Q: The target is a bacterial BRO family protein: MDKKRIAQIKEQFDLVIHSDETARVEFWYARELMLLLGYGRWENFDKAIARAMESCETSGVEVSDHFREVTKMIETGKGARRPIKDCCICRGSIRCLR

The starting minibinder is: PSLEERYIEELIQIVKTRLKDPDVKEEVLNFVRREISSGKSVEEIAEDVLDKLLEVYEKYRGDPEIVIHILIAYLEVRQLLRRVKNQ

Predicted structure:
Amino acid sequence: MDKKRIAQIKEQFDLVIHSDETARVEFWYARELMLLLGYGRWENFDKAIARAMESCETSGVEVSDHFREVTKMIETGKGARRPIKDCCICRGSIRCLR
Amino acid sequence: PSLEERYIEELIQIVKTRLKDPDVKEEVLNFVRREISSGKSVEEIAEDVLDKLLEVYEKYRGDPEIVIHILIAYLEVRQLLRRVKNQ
């Protein structure tokens, strides 16, 4: 893969990455990441996230270090709001390398 | 071990423990070993590993479970690189 394509991919991921400056933690919201990846249906990506969590459990990696389920309130028009499920995909604890 | 050696060990452990697919893990570990053998600094190695992780990400885009683990490793290497640069 050439360097131009790698730089393009980095830029794309940087457009949707979030950071909590207080915690100095970077993360993606899974719904935004799904769109970037070209994955067409949340249900399928949500299942992939569940499988990734299971892989962490079977290998002894702490799931909560990398995955945090969140509920977002979205407007549905006319001022109504409803909850939707999302997930933060983040780096693990600094200590996880031990 | 020196600080640089500790960071290199940390990088290896990220690759070993975060990349779940055996083929992805072996490809990235072999890359790291070649980088170490070439005498690069940990800063250079970490920067090259970020690029390598995006290379394997593109190769495995058809498997979202594999991609999720690659991206977790990518974030961990980014944080390691920040720590290296702040030393």

A: All structures and changes in binding here are predictions, not measurements.

Q: What happens to binding with K20L+D51N+L54F+E76P? Binder loop residue K20 hydrogen-bonds to the target's S59. In helix 3, D51 pairs with target K10 and L54 contacts I9, K10 and F13; in helix 4, E76 meets target R91.

A: Binding probably deteriorates. L20 lies against the target's S55, C56 and S59, and F54 keeps leucine's partners. However, N51 loses the salt bridge, and proline may distort helix 4.

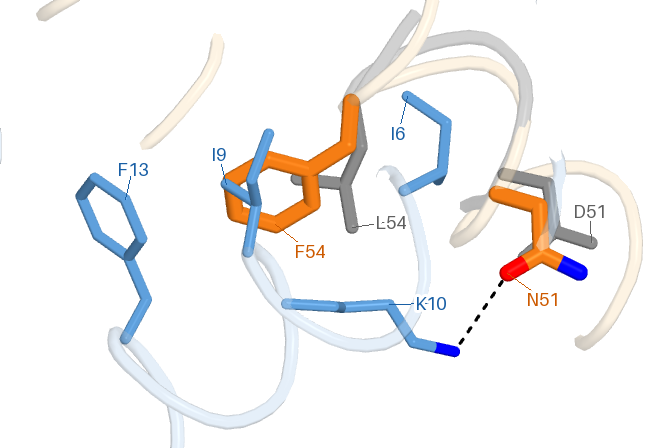
L54F and D51N near I6, I9, K10 and F13, with old side chains gray, new ones orange and target residues blue. Throughout, dashed lines are the polar contacts of just the one model drawn; the discussion ignores those that don't recur across predictions.

Q: Would V67L+E76W+R78K+Q79G, all in helix 4, hurt binding? V67 touches the target's L37, E76 and Q79 its R91, and R78 pairs with its D14 and E26.

A: Yes, it's predicted to hurt badly. L67 and K78 keep those partners and W76 adds target H66, so the contacts explain little. G79 nearly loses R91 and may loosen the helix.

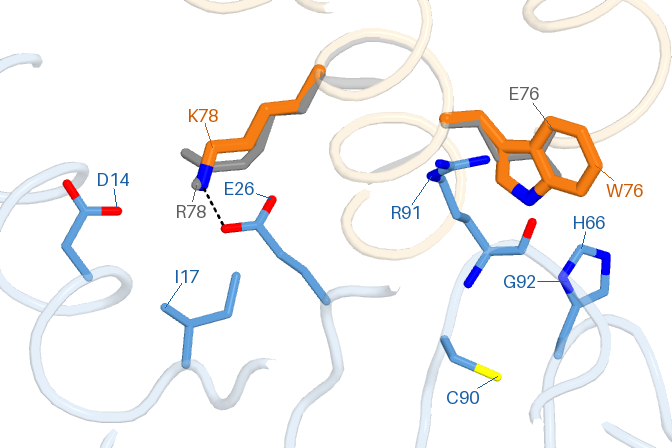
E76W and R78K near target D14, E26, H66 and R91.

Q: Is I14W+P64W+Y74E+E76F stronger or weaker than the reference, still the starting design? I14, in helix 1, has no steady contact. P64 nestles against the target's Y39, F45 and A48, Y74 grazes its W28, and E76 meets its R91.

A: Much weaker, by prediction, with no reliable docking. Tryptophan may be too bulky for proline's niche.

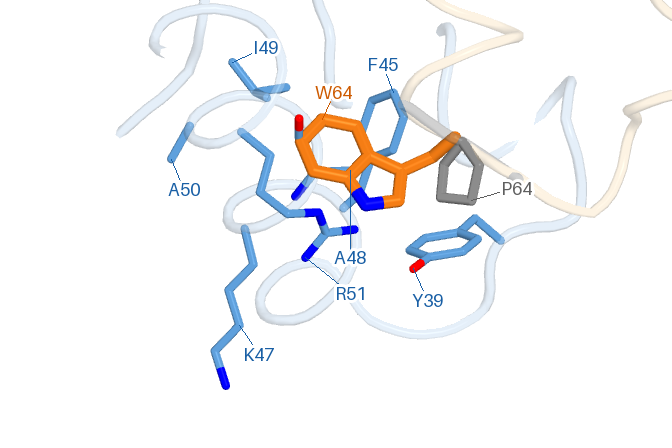
P64W laid onto the earlier pose, near target Y39, F45 and A48.

Q: Assume E10I+E65K+I68K+R78K. Is binding predicted to drop? Binder E10 makes no steady contact, E65 pairs with target R51, I68 sits among F45, A48, I49, A52 and F67, and R78 bridges D14 and E26.

A: Yes, sharply, leaving no trustworthy complex. K68 would bury a charge among hydrophobic residues and K65 would face a like charge, both plausible costs.

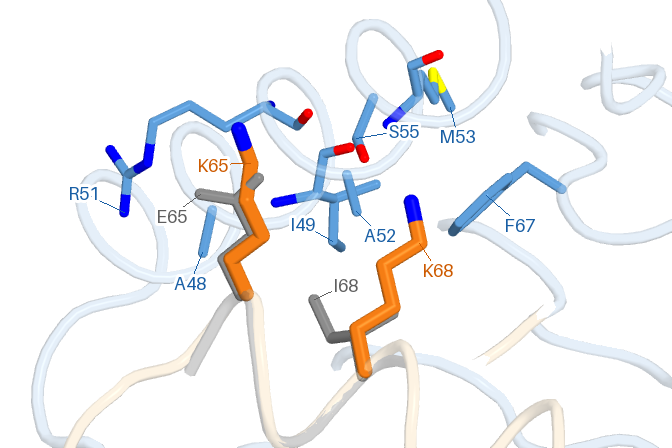
I68K and E65K laid onto the earlier pose, near target I49, R51, A52 and F67.

Q: Is binding worse or better with K20P+D51E+R61M+H69L? K20 bonds to target S59, D51 to K10, and loop residue R61 to L37's backbone, near the like-charged R5. H69 touches target A52.

A: Neither; it's predicted to be about unchanged. P20 loses its bond, E51 switches to target K3, M61 contacts L37 and Y39, and L69 retains A52. Gains and losses may cancel.

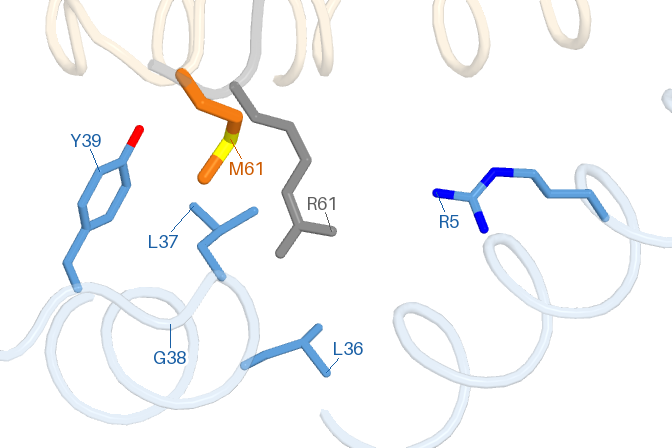
R61M near target R5, L37 and Y39.

Q: What happens with K20L+L50E+L54F+R61L? L50, in helix 3, has no steady partner. K20 bonds to target S59, L54 contacts I9, K10 and F13, and R61 bonds to L37.

A: Binding probably improves, making this the reference. E50 takes over the salt bridge to target K10 from D51, while L61 drops both the bond and the repulsion from R5. L20 and F54 may add useful hydrophobic surface, but both also appeared in the weaker first design, so neither suffices regardless of context.

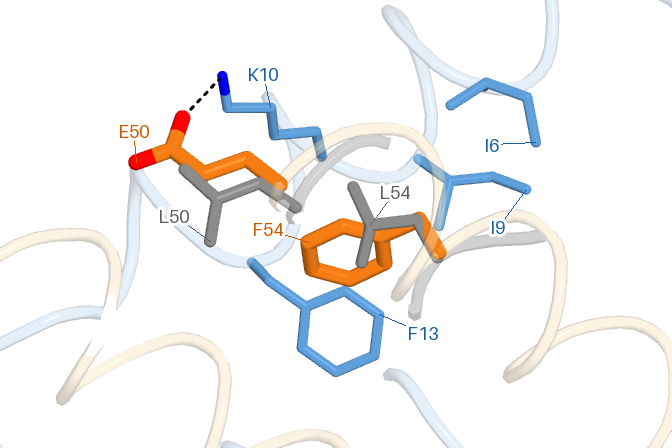
L54F and L50E near target I6, I9, K10 and F13.

Q: Would D51Q+L71V+I72F+R82M hurt? D51 touches target I6. In helix 4, L71 meets the target's F13, W28 and L33, I72 its H66, F67 and I89, and R82 pairs with its E26.

A: Yes, severely in the prediction, with no dependable placement. Shrinking one central side chain while enlarging its neighbor may spoil the fit.

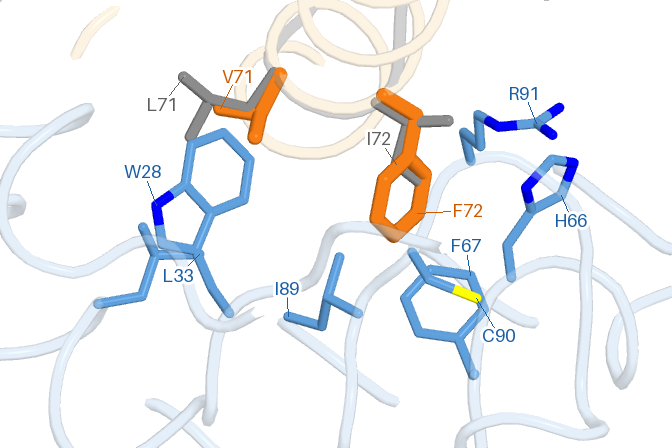
I72F and L71V laid onto the earlier pose, near target W28, L33, F67 and I89.

Q: Is E58D+L71Y+Q79V+R82I stronger or weaker? E58, in helix 3, pairs with target R5, L71 sits against F13, W28 and L33, Q79 touches R91, and R82 pairs with E26.

A: Far weaker, the prediction says, and its position is uncertain. Perhaps leucine's pocket suits neither the smaller valine nor the larger tyrosine, though both designs also remove R82's charge.

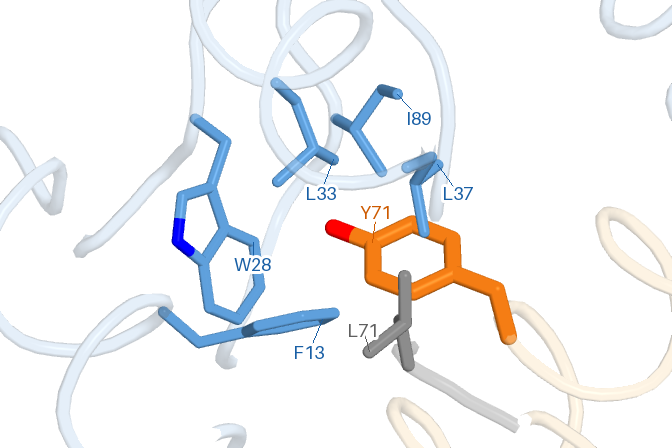
L71Y near target F13, W28 and L33.

Q: Assume E55Q+Y57G+Y74I+R82S. Is binding predicted to drop? In helix 3, E55 touches target M1 and Y57 covers I9, F13 and L37. Y74 now contacts the target's K10 and W28 and bonds to D14; R82 pairs with E26.

A: Yes, predicted to drop. Q55 keeps M1, but G57 and S82 lose their partners, and I74, lacking a hydroxyl, only brushes W28. The thinner interface probably explains it.

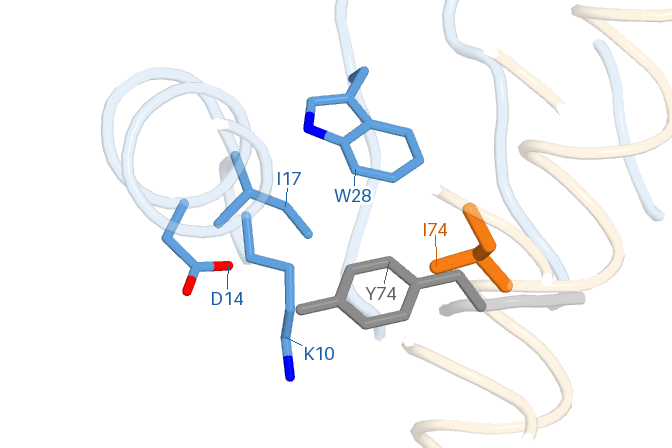
Y74I near target K10, D14 and W28.

Q: Is binding worse or better with R18K+Y57L+L61K+R82K? R18, in helix 1, touches target H66, Y57 covers I9, F13 and L37, L61 has no steady partner, and R82 pairs with E26.

A: Better, by prediction, so this becomes the reference. K18 hydrogen-bonds to target H66, L57 keeps only F13, and K82 preserves the salt bridge. K61 rests on L37 and bonds to Y39 through its backbone. The added bonds may help, though no change is isolated.

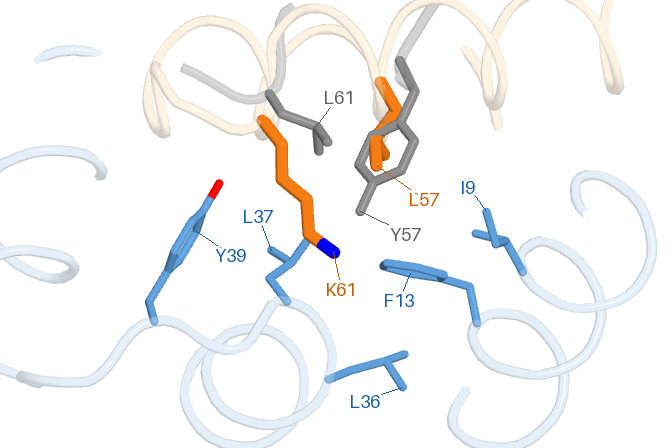
Y57L and L61K near target F13, L37 and Y39.

Q: What happens with K18D+L57H+E65Q+L75I? K18 bonds to target H66, L57 touches F13, and E65 pairs with R51. L75, in helix 4, spans the target's I17, E26, W28, C90 and R91.

A: Binding probably deteriorates greatly, and the binder shifts. D18 and Q65 lose their bonds, H57 moves to target I9, and I75 keeps only W28. Isoleucine's earlier branching may suit this site poorly.

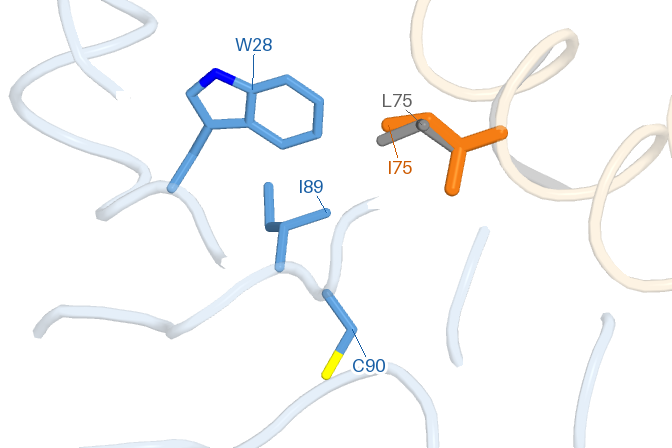
L75I near target W28, I89 and C90, with the old binder laid onto the new pose.

Q: Would L20D+F54S+E76Q+K82Y hurt? L20 lies on the target's S55, C56 and S59, and F54 on its I9, K10 and F13. E76 meets its R91 and G92; K82 pairs with its E26.

A: Yes, it's predicted to hurt. D20 bonds to S55 and Q76 to R91's backbone, but S54 hardly reaches the target and Y82 loses E26. The new bonds apparently cannot replace the lost packing and salt bridge.

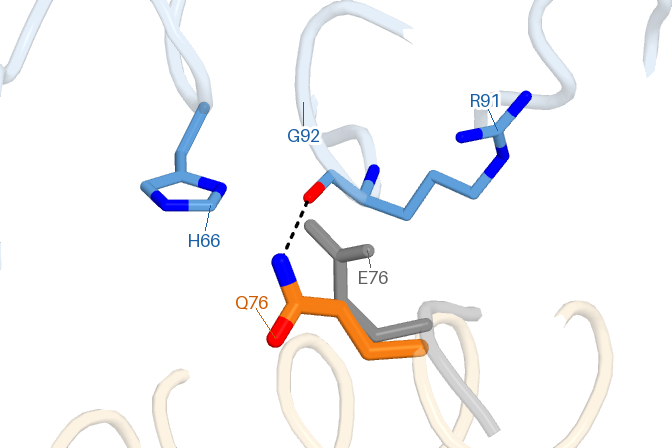
E76Q near target H66, R91 and G92.

Q: Is I68T+L71I+L75R+R78K stronger or weaker? I68 and L71 fill hydrophobic sites around target F45 and F13, L75 lies across W28, and R78 bridges D14 and E26.

A: Much weaker, as modelled. T68 retains only the target's A52 and F67, I71 keeps its partners, and K78 loses D14. R75 bonds to H66 and the backbone of I89 and C90, but that probably fails to repay burying polar groups.

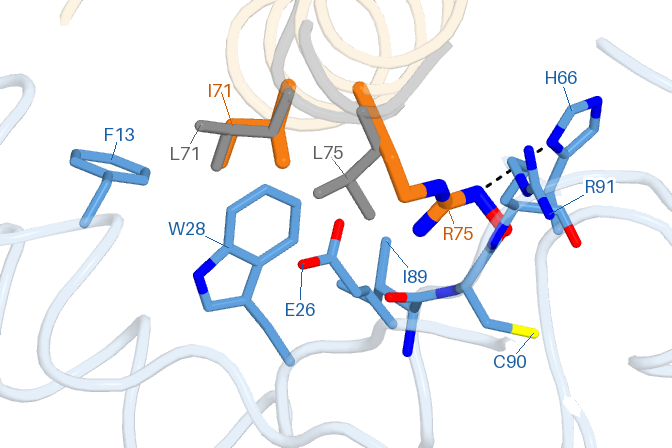
L75R and L71I near target F13, W28, H66, I89 and C90.

Q: Assume K18W+P64W+L71Y+R78F. Is binding predicted to drop? K18 bonds to target H66, P64 sits by Y39, L71 by W28, and R78 bridges D14 and E26.

A: Yes, steeply, with no convincing arrangement. The aromatic rings may crowd the interface, and F78 cannot pair with acids.

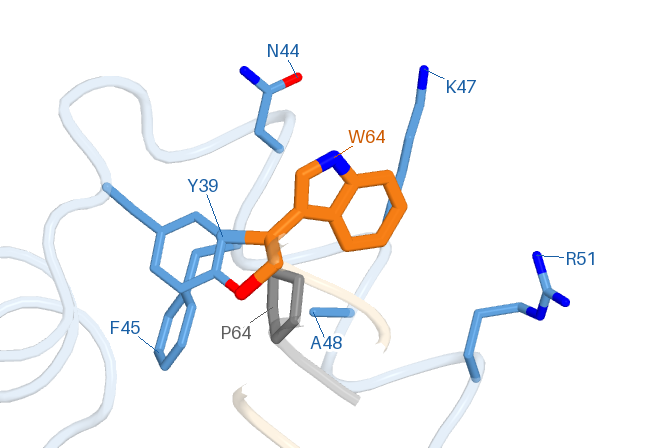
P64W near target Y39, F45 and A48.

Q: Is binding worse or better with F54E+K61F+P64L+I68M? F54 contacts target F13, K61 meets L37 and Y39, and P64 and I68 share F45 and A48.

A: Far worse, by prediction, with the docking unresolved. E54 would put a charge beside hydrophobic residues, and L64 and M68 may fit less snugly.

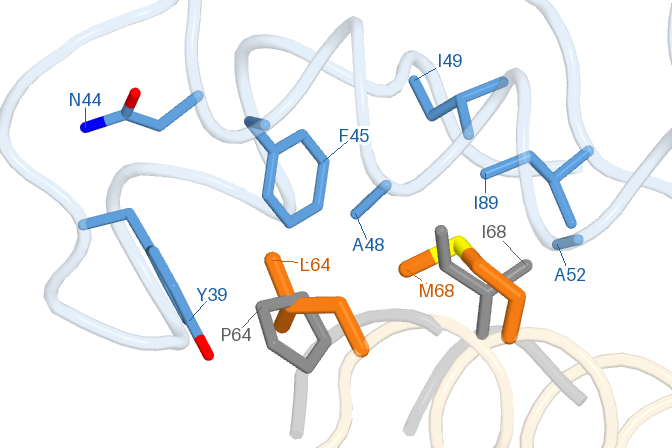
I68M and P64L near target Y39, F45, A48 and I49.

Q: What happens with E50D+K61Q+E65K+L75A? E50 pairs with target K10, K61 meets L37 and Y39, E65 pairs with R51, and L75 reaches from I17 to R91.

A: Binding probably deteriorates greatly. The shorter D50 scarcely reaches K10, Q61 loses contact, K65 faces the positive R51, and A75 keeps only W28 and R91. Lost salt bridges and an underfilled pocket likely combine.

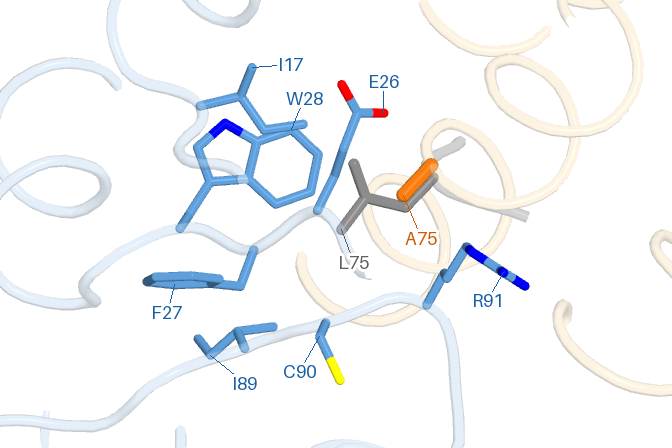
L75A near target I17, W28, C90 and R91.

Q: Which design is best overall?

A: The predictions favor the one carrying R18K+K20L+L50E+L54F+Y57L+R61K+R82K relative to the start: PSLEERYIEELIQIVKTKLLDPDVKEEVLNFVRREISSGKSVEEIAEDVEDKLFEVLEKYKGDPEIVIHILIAYLEVRQLLKRVKNQ

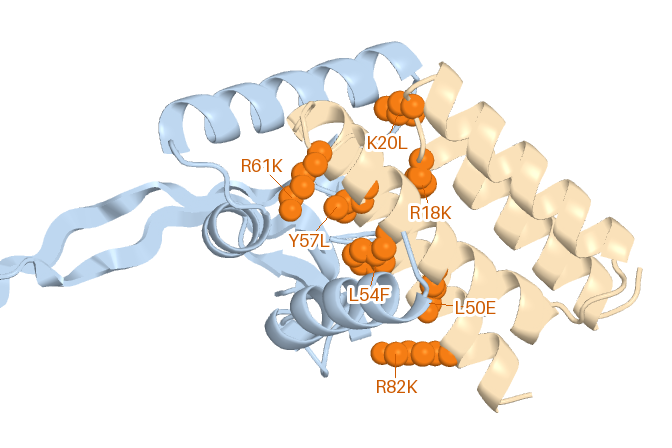
The final complex, with the target pale blue, the binder pale orange and changed side chains as orange spheres.

Q: What does this target want from a binder?

A: The predictions favor a closely fitted hydrophobic face on helix 4: compact P64, then I68, L71, I72 and L75, against the target's F45, F67, F13 and W28. Every design altering any of these fared far worse, though always alongside other changes.

Around that core, they favor hydrophobic binder residues at 20, 54 and 57, Y74 for target D14, and lysines at 18 and 61 for H66 and L37. Charges should be complementary: binder E50 and E65 for the target's K10 and R51, and binder R78 and K82 for its acidic D14 and E26 patch. Avoid charges or bulky rings in the core, lysine facing target R51, and glycine or proline in mid-helix.